User: Here is a minibinder for small ribosomal subunit protein uS10 from Dehalococcoides mccartyi.

Target: MTKQKIRIKLKGFDHKILDQSALQIVEALERTGATISGPVPLPTRIQRYSVIRSSFIDKDSQEQFEIRTHKRLIDIVETTSKTIDALTNLNLPAGVSIDIKL

Starting design: ETLREAFRRAAEKLVRAIESGASEEEIEALMRAFLRPMMAMLIAAEEEPDPWDLNNPLLNEIMGGVLDIMRSFGGNRRLFRAFHRVFSQ

The predicted pose of the binder on its target:
């Protein structure tokens, strides 16, 4: 048993792909004998903005864009010697971002 | 009432409602009510220089509280989907 905790933050625009990836990650890490906490959803970050150009401010309707960033947290409570290797071998689909904090 | 007390109270209220077999409408209303103190906790956690650091006490409490709620679902897929839907709004 090792002593290092690891925090993994997953982000993505497609919640279905993100949840599938989170499940795959948890299963891969559990196979290394690590103790896993999560995945836990965080509130979706919604960024809204309008296209602003002086020549088009007069229009009756404005186009608004929003970007939804879904987030999941996974904590590795107890790592094993194989856990780091598993993290380096993760296969992430396009559109899923991973940040790993030691 | 402190942020941590409001978060814990909202999470416990939601867990109690689920375990007591409250209506789906009541549970979803409590899920929406839980989102407000959770957002307040998350905003406060983001004031740290490294907000998702392993030693961030507010983020650690968020993690624990959300896990308690999800554990109370007991495999109920409708509650699981509702919870994720609320967090996506």
């Amino acid at each position: 048993m090792t002593k290092q905790k690891i925090r993994i933050k997953l982000k993505g625009f497609d919640h279905k792909i993100l949840d599938q990836s989170a499940l795959q990650i948890v299963e891969a890490l559990e196979r290394t004998g690590a103790t896993i906490s999560g995945p836990v959803p965080l509130p979706t970050r919604i960024q809204r903005y309008s296209v602003i150009r002086s020549s088009f401010i007069d229009k009756d309707s404005q186009e608004q864009f929003e970007i939804r960033t879904h987030k999941r947290l996974i904590d590795i409570v107890e790592t094993t010697s194989k856990t780091i290797d598993a993290l380096t071998n993760l296969n992430l689909p396009a559109g899923v971002s991973i940040d790993i904090k030691l | 009432e402190t942020l941590r007390e409001a978060f814990r109270r909202a999470a416990e209220k939601l867990v109690r409602a689920i375990e007591s077999g409250a209506s789906e409408e009541e549970i979803e209303a409590l899920m929406r009510a839980f989102l407000r103190p959770m957002m307040a906790m998350l905003i406060a956690a983001e004031e740290e220089p490294d907000p998702w650091d392993l030693n961030n006490p507010l983020l650690n409490e968020i993690m624990g509280g959300v896990l308690d709620i999800m554990r109370s679902f007991g495999g109920n897929r409708r509650l699981f989907r509702a919870f994720h839907r609320v967090f996506s709004q």

How does it sit?

Reply: All structures and binding effects here are computed, with no experimental measurement behind them.

The binder's helices 2, 3 and 4 cover a nonpolar target loop, Val40 to Pro43. Binder Met63 lies against that loop and the neighbouring strands, while the binder loop carrying Trp52 and Leu54 meets target Lys5, Arg7, Lys9 and Lys101. Each step is compared with the parent, meaning the best design so far.

User: What does p.Asn60Tyr do?

Reply: It is predicted to weaken binding greatly. Binder Asn60, in helix 3, hydrogen-bonds to target Arg7. The bulky ring may not fit there, but the variant has no reliable pose to inspect.

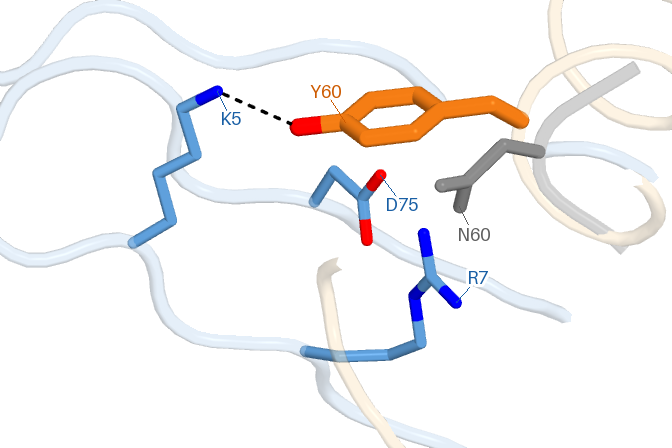
Close-up of p.Asn60Tyr, with the old side chain gray, the new one orange, and target Lys5, Arg7 and Asp75 blue. In every panel, a dashed line is a polar contact in that particular model; the text goes by what most predictions agree on, which may be fewer bonds.

User: And p.Leu54Ile?

Reply: Predicted binding is essentially unchanged, so the parent stays. This loop residue keeps target Lys5, Ile6 and Arg7 while losing Leu102, which suggests that contact is dispensable.

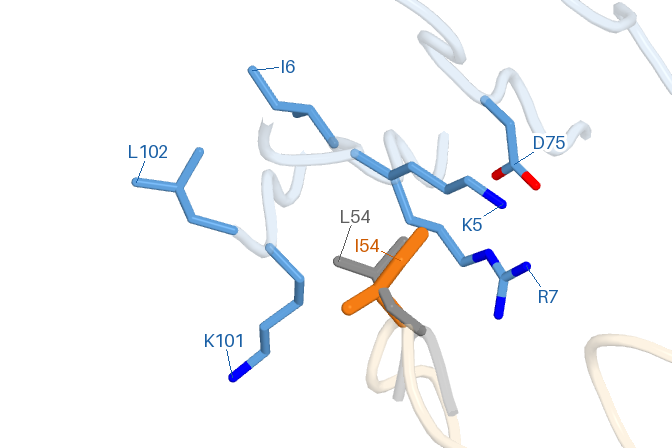
The p.Leu54Ile site, with target Lys5, Ile6, Arg7 and Leu102.

User: What about p.Val66Ile, p.Leu67Tyr and p.Phe83Val together?

Reply: They come out behind in the prediction. In helix 3, binder Ile66 still meets target Val40, while Tyr67 trades Val40 for Thr35 and adds a backbone hydrogen bond with target Ser37. In helix 4, the smaller Val83 loses target Pro41. The binder shifts, gaining polar contacts elsewhere but losing further packing on target Pro41 and Pro43. Uncovering those prolines may be the cost.

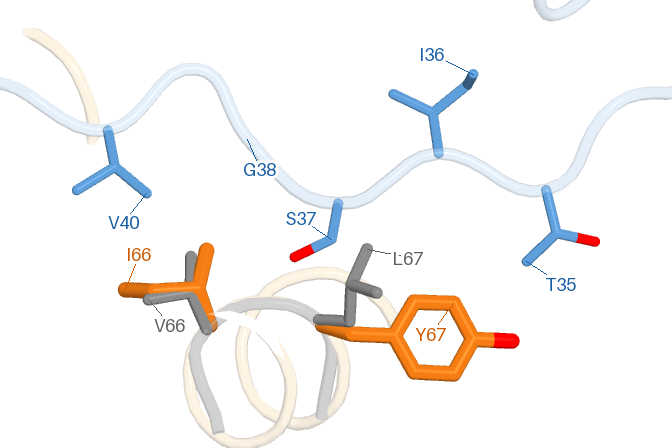
Edits p.Leu67Tyr and p.Val66Ile near target Thr35, Ser37 and Val40, with the old binder laid onto the new pose.

User: How does p.Leu59Ile fare?

Reply: It is about level in the prediction and is not kept. This helix 3 residue retains target Arg7 but loses Leu73. Binder Trp52 gives up some contacts to reach target Leu42 and Leu73, possibly compensating.

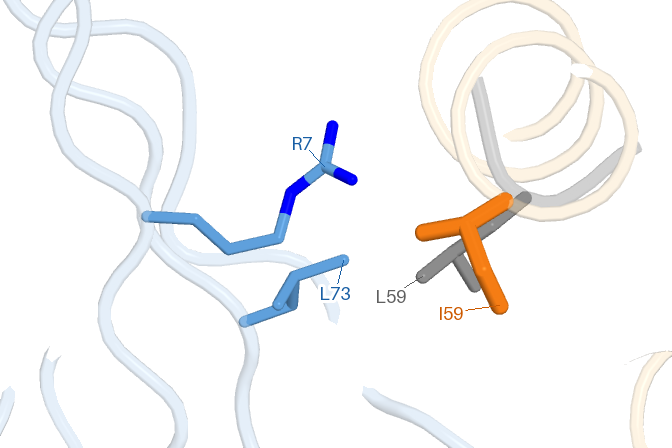
The p.Leu59Ile site beside target Arg7 and Leu73.

User: Next, p.Phe83Met, p.Phe87Met and p.Gln89Ile?

Reply: This is expected to be a weaker binder. In helix 4, Met83 loses steady contact with target Pro41. Binder Met87 keeps target Pro41 and Pro43, but loses Leu42 and part of the hydrogen bonding to Thr44. The binder's terminal residue 89 only grazes the target either way. Reduced loop coverage is a plausible cause, though no edit is isolated.

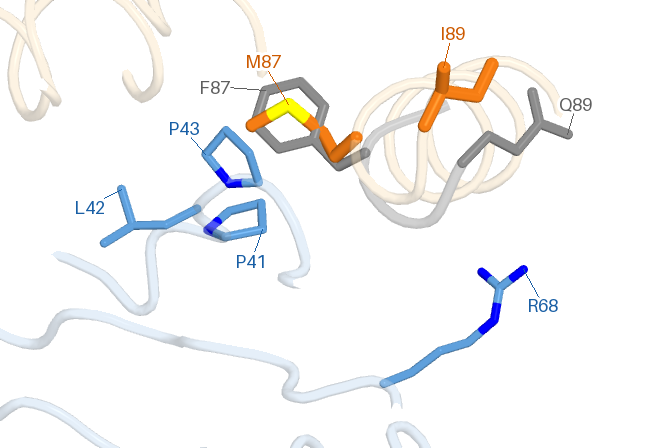
Edits p.Phe87Met and p.Gln89Ile, with target Pro41, Leu42, Pro43 and Arg68.

User: What of p.Asp53Glu, p.Leu59Gln and p.Gln89Gly?

Reply: The predicted effect is strongly negative. In the parent, loop residue Asp53 makes a backbone hydrogen bond with target Arg7, Leu59 rests on target Arg7 and Leu73, and Gln89 is peripheral. The variant cannot be placed with confidence, so contacts cannot assign blame.

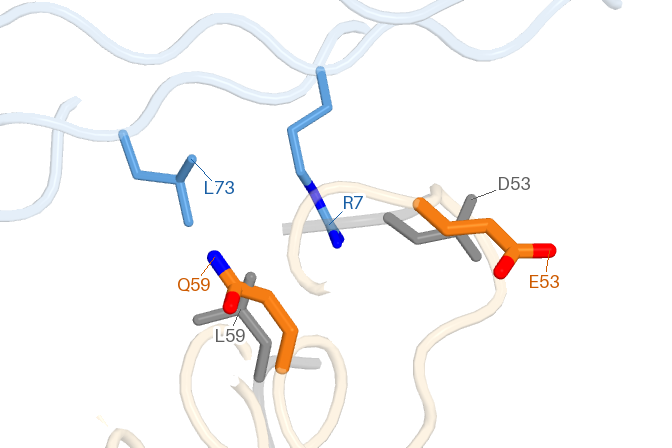
Edits p.Leu59Gln and p.Asp53Glu near target Arg7 and Leu73.

User: And p.Leu42Lys, p.Phe83Ile and p.Phe87Val?

Reply: They fall far behind in the prediction. Binder Leu42, in helix 2, covers target Pro43, and the helix 4 phenylalanines cover target Pro41. Adding charge while shrinking side chains could spoil this nonpolar patch, but no dependable pose emerges to confirm it.

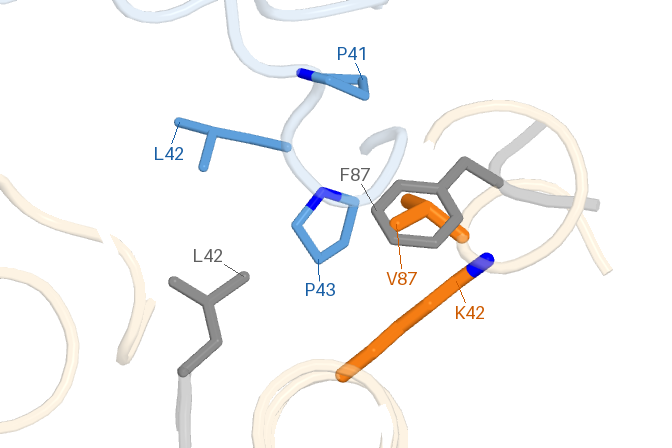
Edits p.Phe87Val and p.Leu42Lys, with target Pro41, Leu42 and Pro43.

User: What does p.Leu59Gln do alone?

Reply: It is predicted to weaken binding. Glutamine loses target Leu73 and only brushes Arg7, which also loses contact with binder Trp52. A polar amide probably suits this spot less than leucine or isoleucine. The earlier combination fell further, suggesting its other edits added harm.

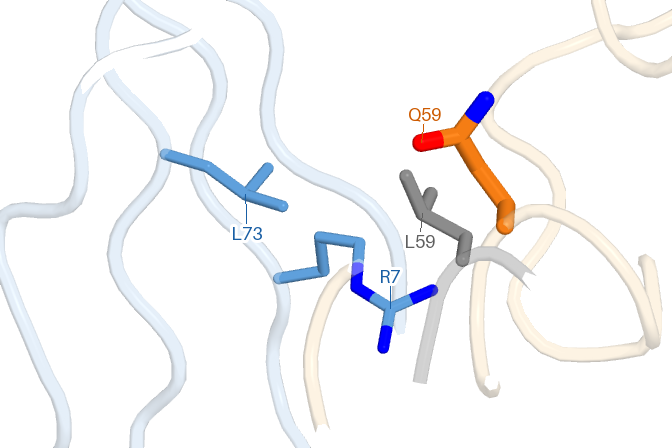
The p.Leu59Gln site beside target Arg7 and Leu73.

User: How about p.Val66Met?

Reply: The predicted effect is neutral, and the starting design remains the parent. The longer side chain reaches target Pro41 as well as Val40, and binder Met70 also gains Val40. The extra contacts bring no evident benefit.

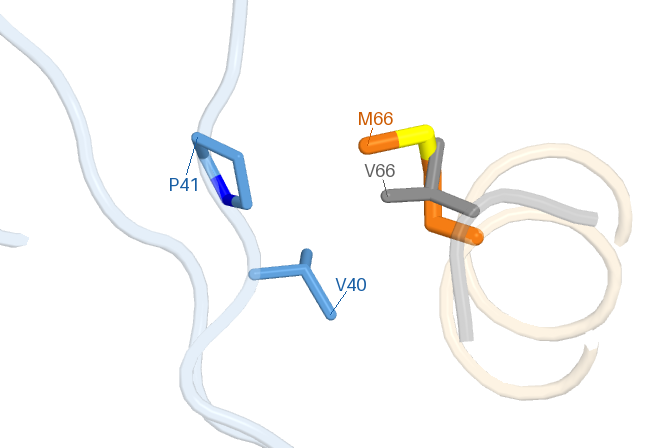
The p.Val66Met site, with target Val40 and Pro41.

User: What happens with p.Leu54Ile, p.Val66Ala and p.His84Tyr?

Reply: A weaker binder is expected. Binder Ile54 loses target Ile6, and Ala66 scarcely reaches target Val40. As the pose shifts, helix 4 position 84 leaves target Pro41 for Asp19, Leu23 and Pro39, hydrogen-bonding to Asp19. Since p.Leu54Ile alone is neutral, the other edits are likelier causes.

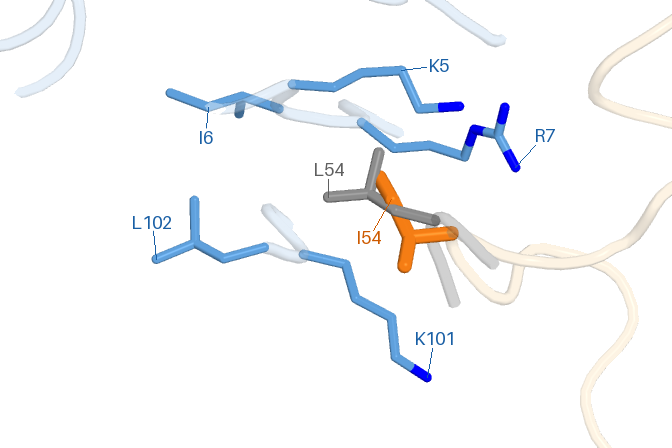
The p.Leu54Ile edit among target Lys5, Ile6, Arg7 and Leu102.

User: And p.His84Phe?

Reply: This edit is predicted to strengthen binding, and the variant becomes the parent. Binder position 84 trades target Pro41 for Leu23, Gly38 and Pro39, a nonpolar patch that plausibly suits a ring without polar atoms. The binder shifts too: its Met38 moves from target Pro43 to Val40 and Pro41, and its Leu42 gains Val40 as its Leu67 leaves it.

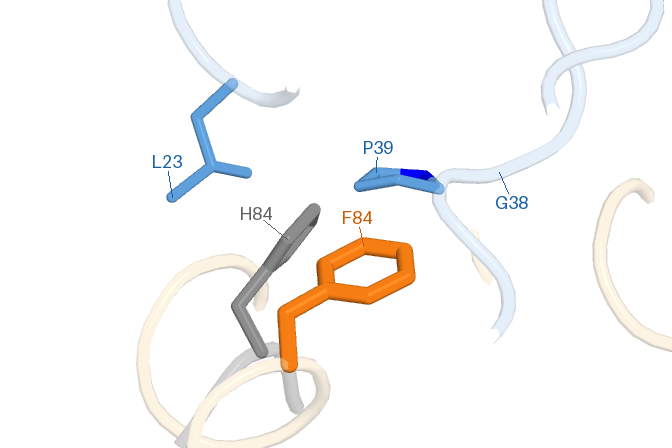
Edit p.His84Phe near target Leu23, Gly38 and Pro39, with the old binder laid onto the new pose.

User: What does p.Arg77Leu do to this parent?

Reply: The predicted effect is negative. Binder Arg77, in helix 4, forms a salt bridge with target Glu27, whereas leucine merely skims Glu27 and Glu30. Losing the charge pairing probably matters, though hydrogen bonds to target Arg7 and Asp19 also disappear elsewhere.

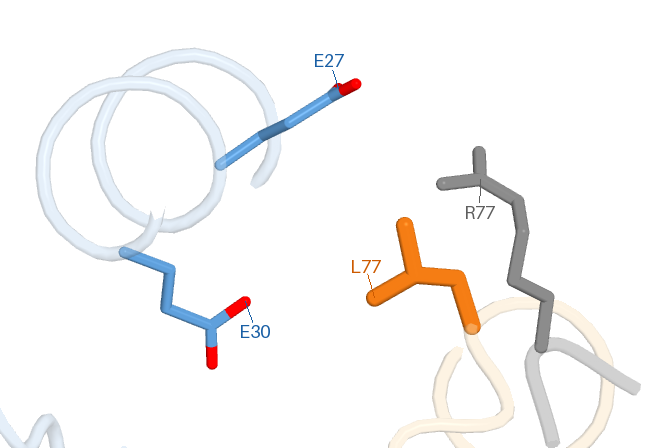
The p.Arg77Leu site, with target Glu27 and Glu30.

User: And p.Leu59Ile in this background?

Reply: Again predicted binding hardly moves, and leucine stays. Isoleucine has only glancing contact with target Arg7 and Leu73, so nonpolar character may matter more here than close packing.

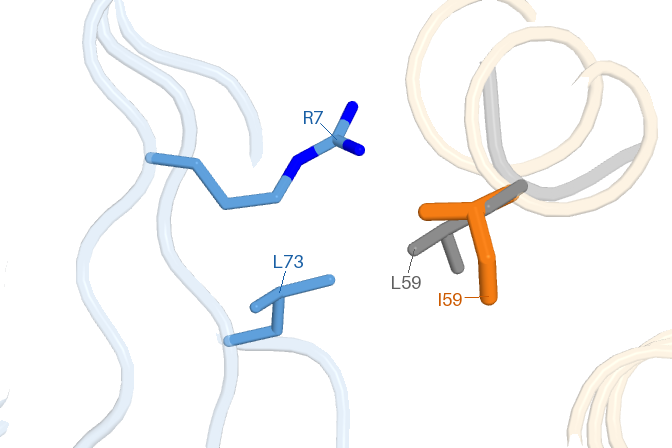
Edit p.Leu59Ile, with target Arg7 and Leu73.

User: What about p.Leu67Ala?

Reply: It comes out behind in the prediction. From helix 3, Leu67 lies against target Thr35 and Val77 and makes a backbone hydrogen bond with Ser37. Alanine only rests against Ser37, and seems too short to cover these strands.

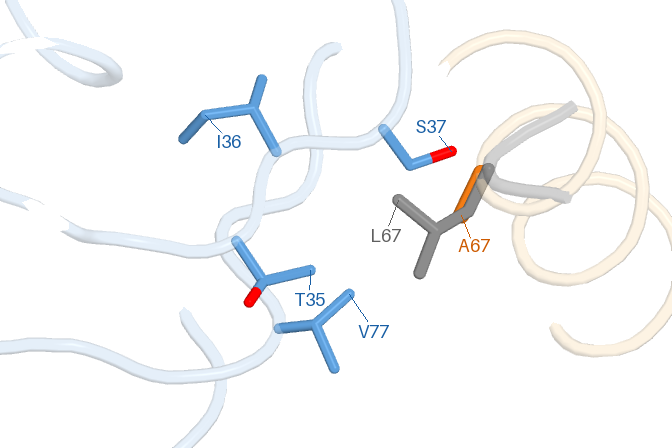
The p.Leu67Ala site near target Thr35, Ser37 and Val77.

User: How do p.Glu46Asp, p.Arg77Tyr and p.Phe84Tyr fare?

Reply: Together they are predicted to weaken binding. The shorter Asp46, in helix 2, loses target Pro43. Binder Tyr77 exchanges the salt bridge with target Glu27 for contact with Leu23. Binder Tyr84 leaves target Leu23 and Gly38 and hydrogen-bonds to Asp19 and Arg72. Those bonds apparently do not repay the losses, but each edit's share is unknown.

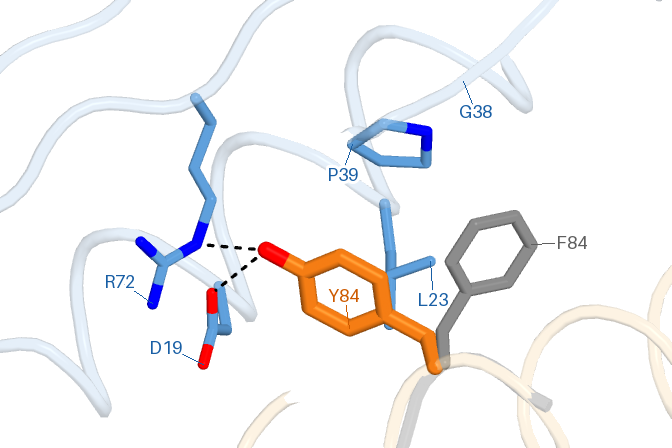
Edit p.Phe84Tyr among target Asp19, Leu23, Gly38, Pro39 and Arg72.

User: What about p.Trp52Tyr, p.Phe80Arg and p.Phe87Met?

Reply: This is expected to be a stronger binder, and all three edits carry forward. In the binder loop, Tyr52 keeps target Lys9 and gains target Leu42, giving up tryptophan's contacts with Arg7 and Asp99 through Lys101. In helix 4, Arg80 replaces packing on target Leu23 with a salt bridge to Glu30. Binder Met87 retains target Val40 and Pro41, while binder Ser88 loses its hydrogen bond to target Asp19. The new charge pair could explain the gain, but this step does not isolate it.

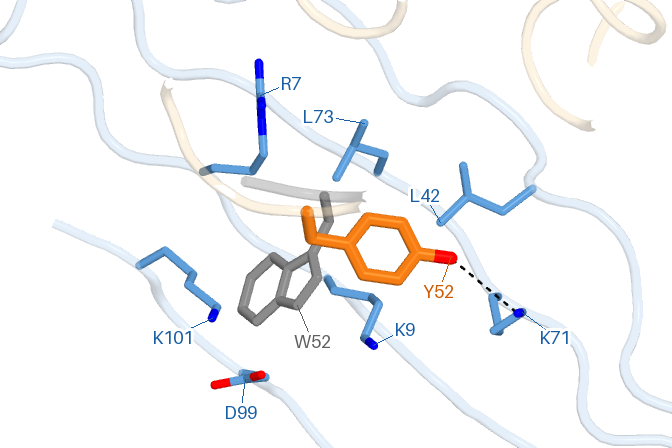
Edit p.Trp52Tyr, with target Arg7, Lys9, Leu42, Asp99 and Lys101.

User: Which design is best overall?

Reply: The one carrying p.Trp52Tyr, p.Phe80Arg, p.His84Phe and p.Phe87Met. It comes out far ahead of the start in the prediction, with a confidently modelled interface.

Final design: ETLREAFRRAAEKLVRAIESGASEEEIEALMRAFLRPMMAMLIAAEEEPDPYDLNNPLLNEIMGGVLDIMRSFGGNRRLRRAFFRVMSQ

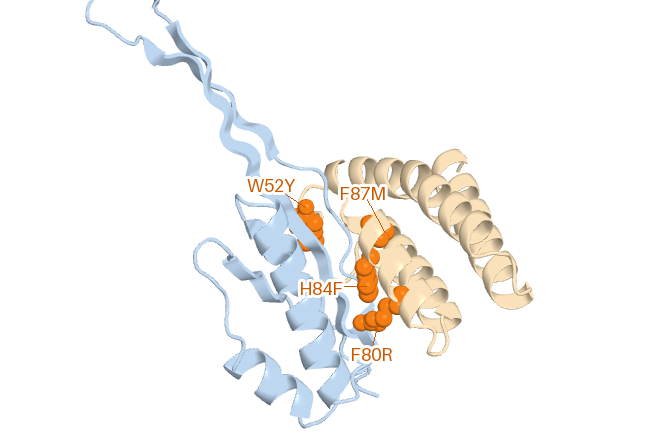
The whole final complex, with the target pale blue, the binder pale orange, and side chains that differ from the start as orange spheres.

User: What does this target want from a binder?

Reply: The predictions favor nonpolar cover over target Gly38 to Pro43, supplied by binder Met38, Met39, Leu42, Met63, Val66, Met70 and Met87. Binder Phe84, against target Leu23, Gly38 and Pro39, is the only gain traced to a single edit.

Along the target's strands, they favor leucine or isoleucine at binder position 59, a small hydrogen-bonding asparagine at 60 and leucine's reach at 67. Facing target Glu27 and Glu30, they favor arginine at 77 and, less certainly, at 80. Position 54 tolerates isoleucine, and 66 methionine.

They argue against tyrosine at binder position 60, glutamine at 59, alanine at 67 and leucine at 77. Tyrosine at 84, lysine at 42 and replacements for Phe83 also look unfavorable, though that evidence comes only from combined edits.